An acidic helix face with a lysine beside it, a strand bearing a phenylalanine, and a tail that mixes carboxylates with aromatic rings: this site on the single-stranded DNA-binding protein from Fusobacterium confronts an antibody Fv with charged and greasy surfaces at close quarters.

Target: MNIVTLIGRLTKDPEVKFGNNGKAYARFTLAITRTLNKEEADFINCVAFGKTAELIGEYLKKGNKLGLVGRLQVGSYEKDGEKRLTTDVIVDYIEFLESKSESSTSNEGKKEISKKSEEIPYEDDDEFPF

Starting Fv: VH: EVQLVESGGGLVQPGGSLRLSCAASGFTISDFPMHWVRQAPGKGLEWVAVINPQKGYTAYADSVKGRFTISADTSKNTAYLQMNSLRAEDTAVYYCARDLPYSQFAIGYWGQGTLVTVSS VL: DIQMTQSPSSLSASVGDRVTITCRASQDIKYRLAWYQQKPGKAPKLLIYSADILASGVPSRFSGSGSGTDFTLTISSLQPEDFATYYCQQYRNLPLTFGQGTKVEIK

Structures and outcomes here are all computed, and none has been checked by experiment. H: and L: mark the binder's heavy and light chains, each numbered sequentially, and unprefixed residues belong to the target. Each step is compared with the reference, the best design so far.

## Step 1: CDR-L2 carboxylate

L:D52E leaves computed binding about level. L:Asp52 forms a salt bridge with Lys51 on the helix, and the longer glutamate keeps it, adding some packing as the pose shifts. Either acid seems to serve, and the start remains the reference.

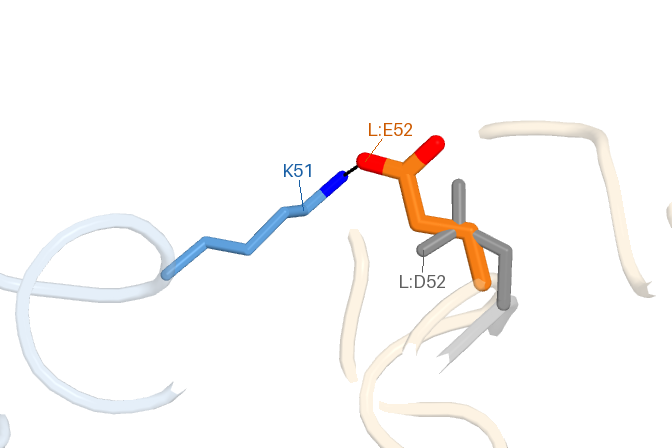
L:D52E beside Lys51, with the old side chain gray, the new one orange and target residues blue. Throughout, dashed lines are the polar contacts of just the one model drawn; the description keeps to bonds found in a majority of the models.

## Step 2: Proline, tyrosine and leucine

With H:P101L + L:Y49H + L:L94V, predicted affinity is lower. In the reference, H:Pro101 of CDR-H3 grazes Val16 and Phe18, framework L:Tyr49 hydrogen-bonds to and packs against Glu58, and L:Leu94 of CDR-L3 rests on Phe130. The variant yields no reliable pose, so the loss cannot be traced, and the swaps are dropped.

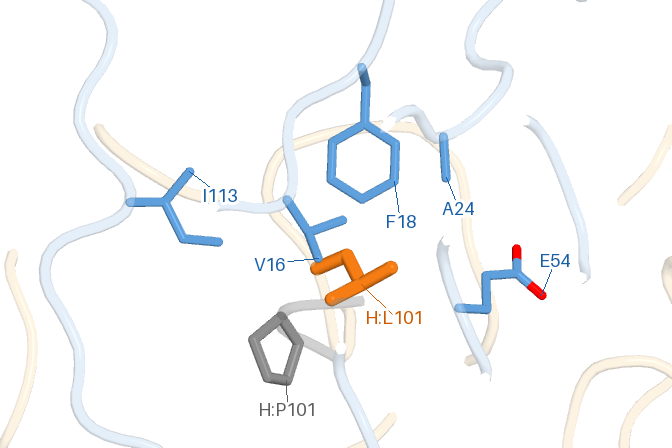
H:P101L laid onto the earlier design's pose, near Val16 and Phe18.

## Step 3: CDR-H3 and CDR-L2

H:Y102Q + H:Q104L + L:A55K scores above the start and becomes the reference. H:Tyr102 packed on Val16, Gly57 and Glu58 and hydrogen-bonded to the Gly57 backbone. Glutamine packs on Val16, Glu54 and Gly57 and hydrogen-bonds to Glu58. H:Leu104 keeps the old contact with Phe18 and adds Phe128, while L:Lys55 forms a salt bridge with Glu58, which alanine only brushed.

As the pose shifts, L:Ser56 gains hydrogen bonds to Glu58, and H:Lys55 loses its bonds to the Gly19 and Asn20 backbone. Donors near an acid and a hydrocarbon between rings both make sense, but no swap can be credited alone.

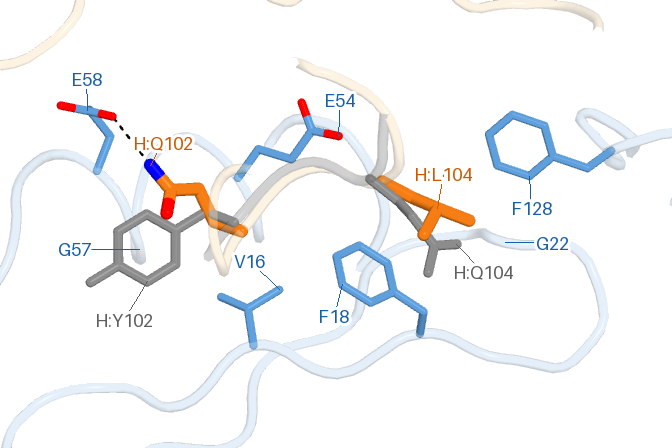
H:Y102Q + H:Q104L, with the old binder laid onto the new pose, among Val16, Phe18, Glu54, Gly57, Glu58 and Phe128.

## Step 4: Asparagine and histidines

Computed binding goes down sharply with H:L104N + H:F105H + L:N93H, and the reference stands. H:Leu104 lay against Phe18 and Phe128, and H:Phe105 against Phe130, while L:Asn93 had no steady partner. No dependable pose emerges, but putting polar groups against those rings is a plausible cause.

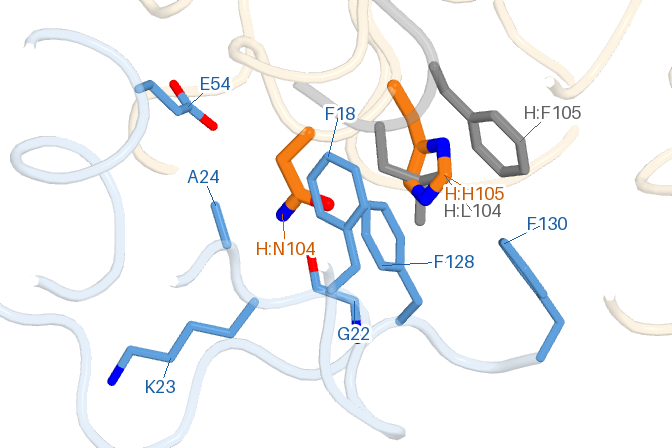
H:L104N + H:F105H laid onto the earlier design's pose, near Phe18, Phe128 and Phe130.

## Step 5: Arginine, leucine and serine

H:L104R + L:Y49L + L:N93S scores below the reference and is set aside. Arginine still packs on Phe18 but loses Phe128. L:Leu49 gives up the tyrosine's hold on Glu58 and only skims Glu54, and L:Ser93 hardly reaches Glu127. The shifted pose brings new contacts, including a hydrogen bond from L:Tyr91 to Glu54, but these apparently fall short of compensating.

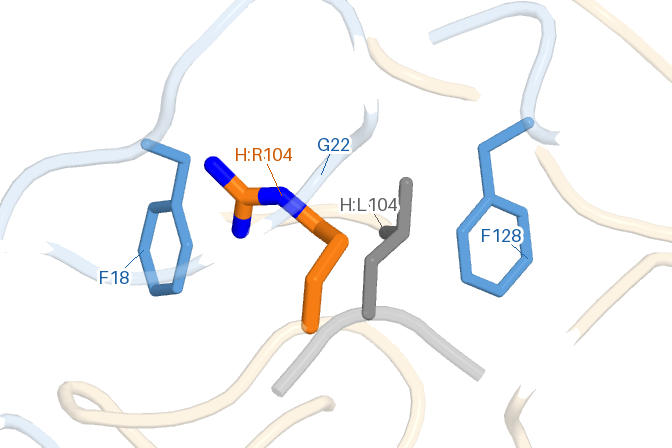
H:L104R beside Phe18, Gly22 and Phe128.

## Step 6: Acids and a ring

Predicted affinity is far lower for H:P101D + L:L54F + L:K55E, which is discarded. With no trustworthy pose, the reasons are inferred. Glutamate replaces the lysine that paired with Glu58, inviting repulsion, and aspartate puts a charge near nonpolar Val16 and Phe18. L:Leu54 bonded to Tyr59 through its backbone, so the ring's effect is unclear.

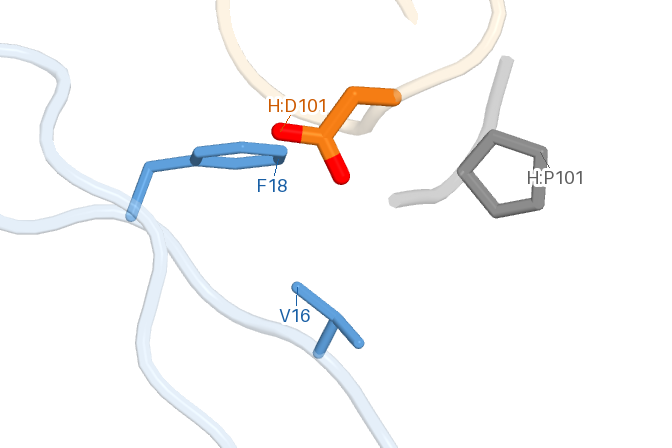
H:P101D laid onto the earlier design's pose, near Val16 and Phe18.

## Step 7: CDR-L2 isoleucine

L:I53V sends computed binding down, so isoleucine stays. It packs on Glu54, Leu55 and Glu58, whereas valine touches Lys51, Leu55 and Tyr59. This lone swap isolates the effect of one carbon, suggesting that the larger side chain fills the helix surface better.

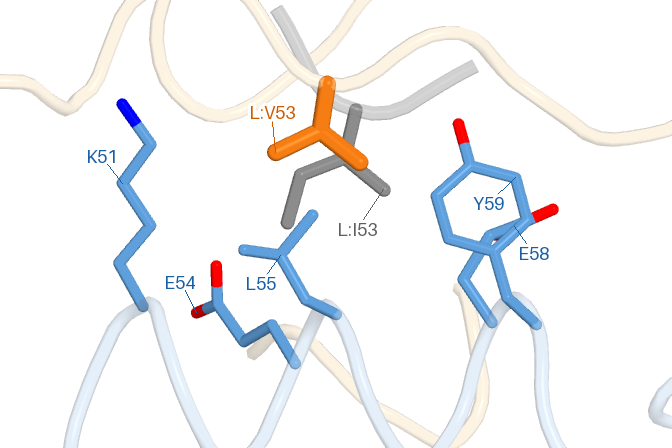
L:I53V against Lys51, Glu54, Leu55, Glu58 and Tyr59.

## Step 8: CDR-H3 and light-chain tyrosines

H:L104N + L:Y49F + L:Y91L scores far below the reference and is not kept. No convincing pose is found. Phenylalanine lacks the hydroxyl that L:Tyr49 offered Glu58, and L:Tyr91 in CDR-L3 only grazed Phe128. H:L104N also featured in the steep fall of step 4, which makes it a suspect, though it is never tested alone.

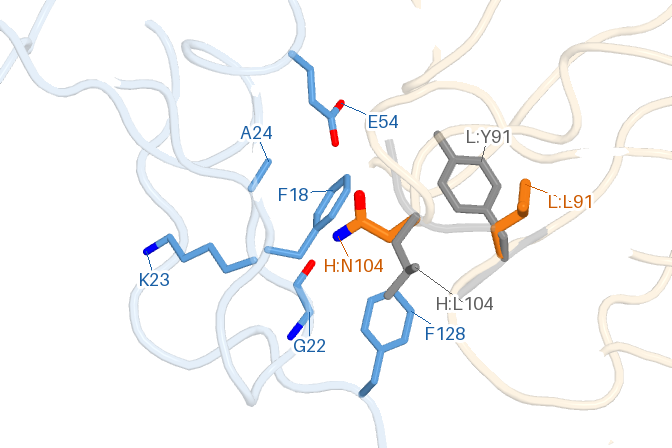
H:L104N + L:Y91L laid onto the earlier design's pose, near Phe18, Glu54 and Phe128.

## Step 9: Around the tail

For H:Y57G + L:R32Q + L:L94F, predicted affinity is lower, and the reference holds. Glycine in CDR-H2 nearly abandons Phe130, and glutamine in CDR-L1 loses the arginine's packing on Phe128. In the shifted pose, L:Phe94 picks up Pro129 and Phe130, where leucine no longer had steady contact, and H:Val50 also meets Phe130. Those gains seem not to replace what was removed.

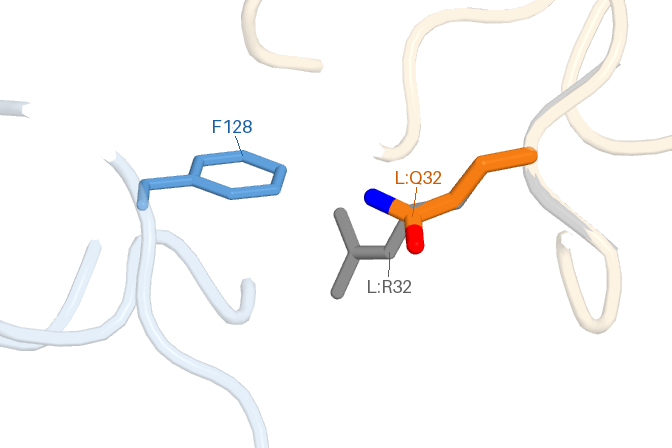
L:R32Q near Phe128, with the old binder laid onto the new pose.

## Step 10: CDR-H3 isoleucine

H:I107L scores about even with the reference and is not adopted. The pose moves, but neither isomer makes steady contact with the target.

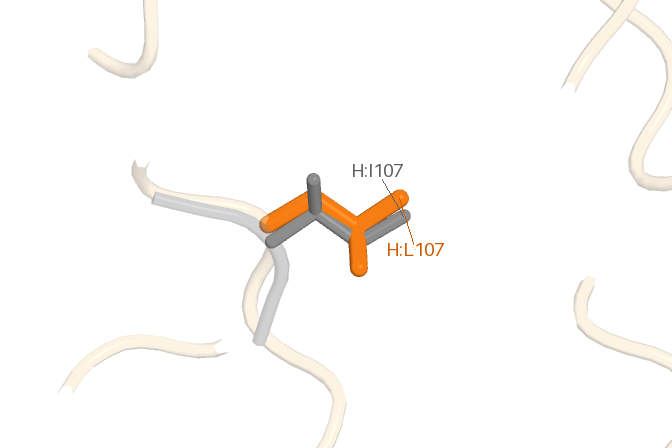
H:I107L, with the old binder laid onto the new pose and no target residue close enough to draw.

## Step 11: CDR-L2 leucine

Computed binding is essentially unchanged by L:L54I, so leucine stays. Both residues hydrogen-bond to Tyr59 through their backbone, which a similar side chain would be expected to preserve.

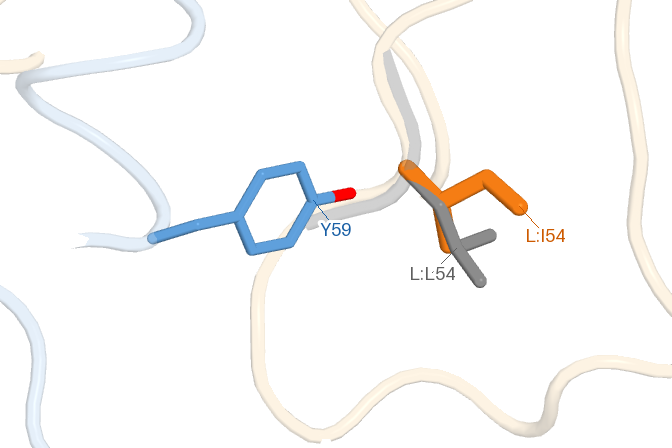
L:L54I near Tyr59, with the old binder laid onto the new pose.

## Step 12: CDR-H3 leucine

H:L100H has higher predicted affinity and takes over as the reference. Leucine had no steady contact, while histidine hydrogen-bonds to Glu58. H:Gln102 trades its own bond to Glu58 for packing there and leaves Val16. Packing on Glu54 is lost by H:Ser103 and gained by L:Tyr49. The gain belongs to this one swap, probably because an idle position now offers the acid a donor.

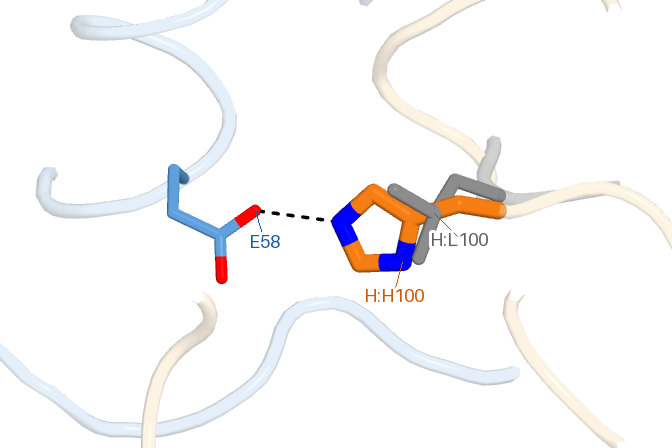
H:L100H beside Glu58, with the old binder laid onto the new pose.

## Step 13: Three light-chain positions

L:Y49F + L:S56D + L:R92K makes no real difference to computed binding and is not carried forward. L:Phe49 still packs on Glu58 but loses the hydrogen bond and the Glu54 contact. L:Asp56 keeps the backbone bond to Glu58 and packs there, shedding serine's other bonds. L:Lys92 gives up the arginine's salt bridge to Asp126 and bond to the Glu127 backbone. The pose shifts and L:Leu94 reaches Pro129, but the contacts don't explain why so many losses cost so little.

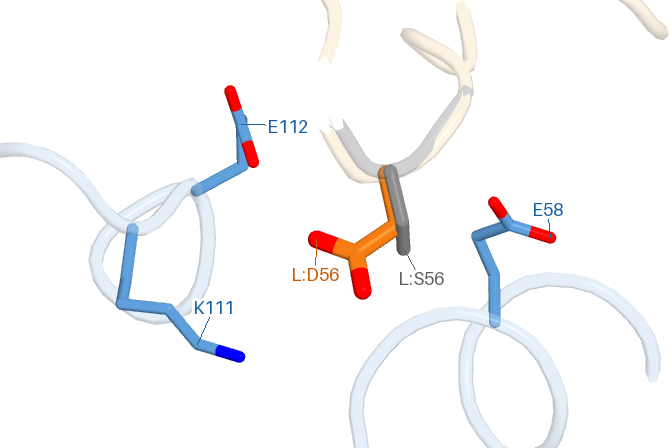
L:S56D near Glu58, Lys111 and Glu112, with the old binder laid onto the new pose.

## Step 14: CDR-H1, CDR-H2 and CDR-L3

With H:D31W + H:Q54Y + L:R92H, computed binding goes down, and the swaps are dropped. Where the old residues made glancing contact, H:Trp31 packs on Lys110 and bonds backbone to backbone with Lys111, and H:Tyr54 packs on Lys110 and Glu112. H:Arg98 also pairs with Glu108. Meanwhile L:His92 loses the bonds to Asp126 and Glu127, and H:Gln102 and H:Ser103 let go of Glu54. Since step 13 tolerated losing the arginine, the weaker hold on the helix may matter more.

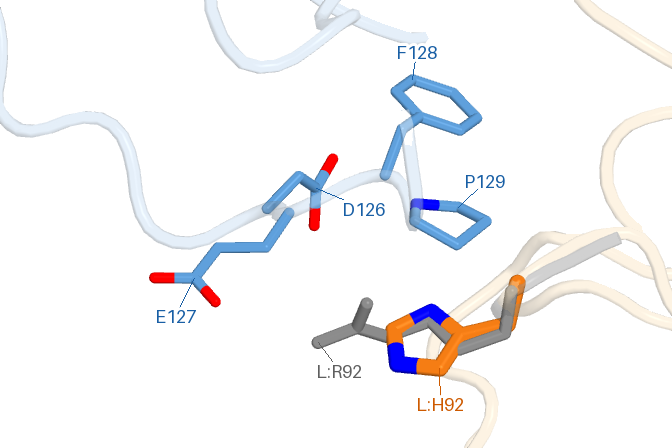
L:R92H beside Asp126, Glu127, Phe128 and Pro129.

## Step 15: CDR-H1 glycine

Predicted affinity stays about where it was with H:G26S. Neither residue has a steady target partner, and glycine is retained.

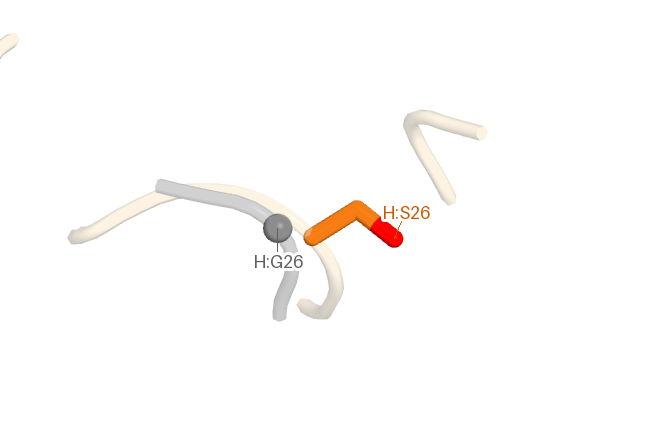
H:G26S, with no target residue close enough to draw.

## Step 16: Three aromatic positions

H:F32D + L:Y49F + L:Y91S scores above the reference and replaces it. H:Phe32 and L:Tyr91 only brushed Lys110 and Phe128, respectively, and their replacements have no steady contacts. L:Phe49 packs on Glu58 without the hydrogen bond. In the shifted pose, L:Ser56 trades its bond to the Glu58 backbone for packing, and L:Phe49, H:Gln102 and L:Ile53 no longer pack on Glu54. The contacts don't account for the gain, though removing bulky rings might let the loops settle differently.

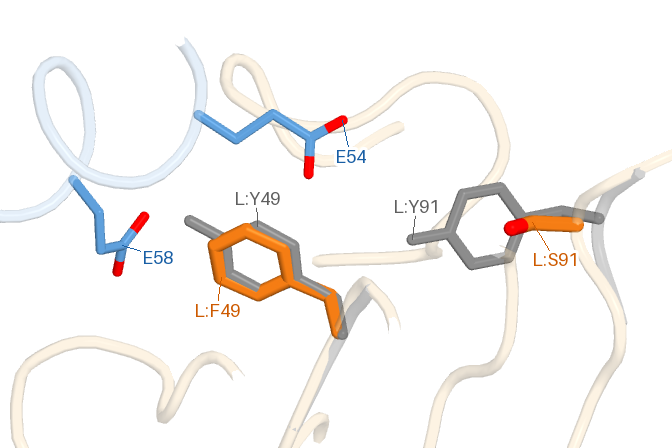
L:Y49F + L:Y91S near Glu54 and Glu58, with the old binder laid onto the new pose.

## What this target asks of a binder

The best design carries H:F32D + H:L100H + H:Y102Q + H:Q104L + L:Y49F + L:A55K + L:Y91S. Its predicted affinity is far higher than the start's, with moderate confidence in the modelled interface.

Final Fv: VH: EVQLVESGGGLVQPGGSLRLSCAASGFTISDDPMHWVRQAPGKGLEWVAVINPQKGYTAYADSVKGRFTISADTSKNTAYLQMNSLRAEDTAVYYCARDHPQSLFAIGYWGQGTLVTVSS VL: DIQMTQSPSSLSASVGDRVTITCRASQDIKYRLAWYQQKPGKAPKLLIFSADILKSGVPSRFSGSGSGTDFTLTISSLQPEDFATYYCQQSRNLPLTFGQGTKVEIK

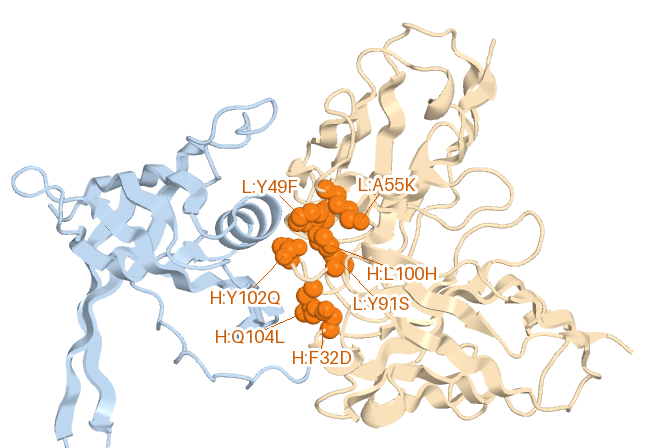
The whole final complex, with the target pale blue, the binder pale orange and side chains that differ from the start as orange spheres.

On the helix, the predictions favor hydrogen-bond donors for the acids: H:His100 and the L:Ser56 backbone for Glu58, and H:Ser103 and L:Ser50 for Glu54. Lys51 takes either acid at L:52, and Tyr59 bonds to the L:54 backbone. Packing comes from H:Gln102, from isoleucine in preference to valine at L:53, and from a ring at L:49, whose hydroxyl appears dispensable once H:His100 is present. L:Lys55 is retained, though its salt bridge is not among the final model's contacts.

For the target's phenylalanines, the predictions favor nonpolar cover. H:Leu104 spans Phe18, Phe128 and Phe130, while H:Phe105, H:Tyr57, H:Pro33 and H:Val50 gather around Phe130. H:Asn52 and H:Lys55 bond to the tail's backbone.

Judging mostly from combined swaps, the changes to avoid are polar or charged residues at H:104 and H:105, an acid at L:55, replacing H:Pro101, stripping the ring from H:57, and reaching for the Lys110 stretch at the expense of Glu54.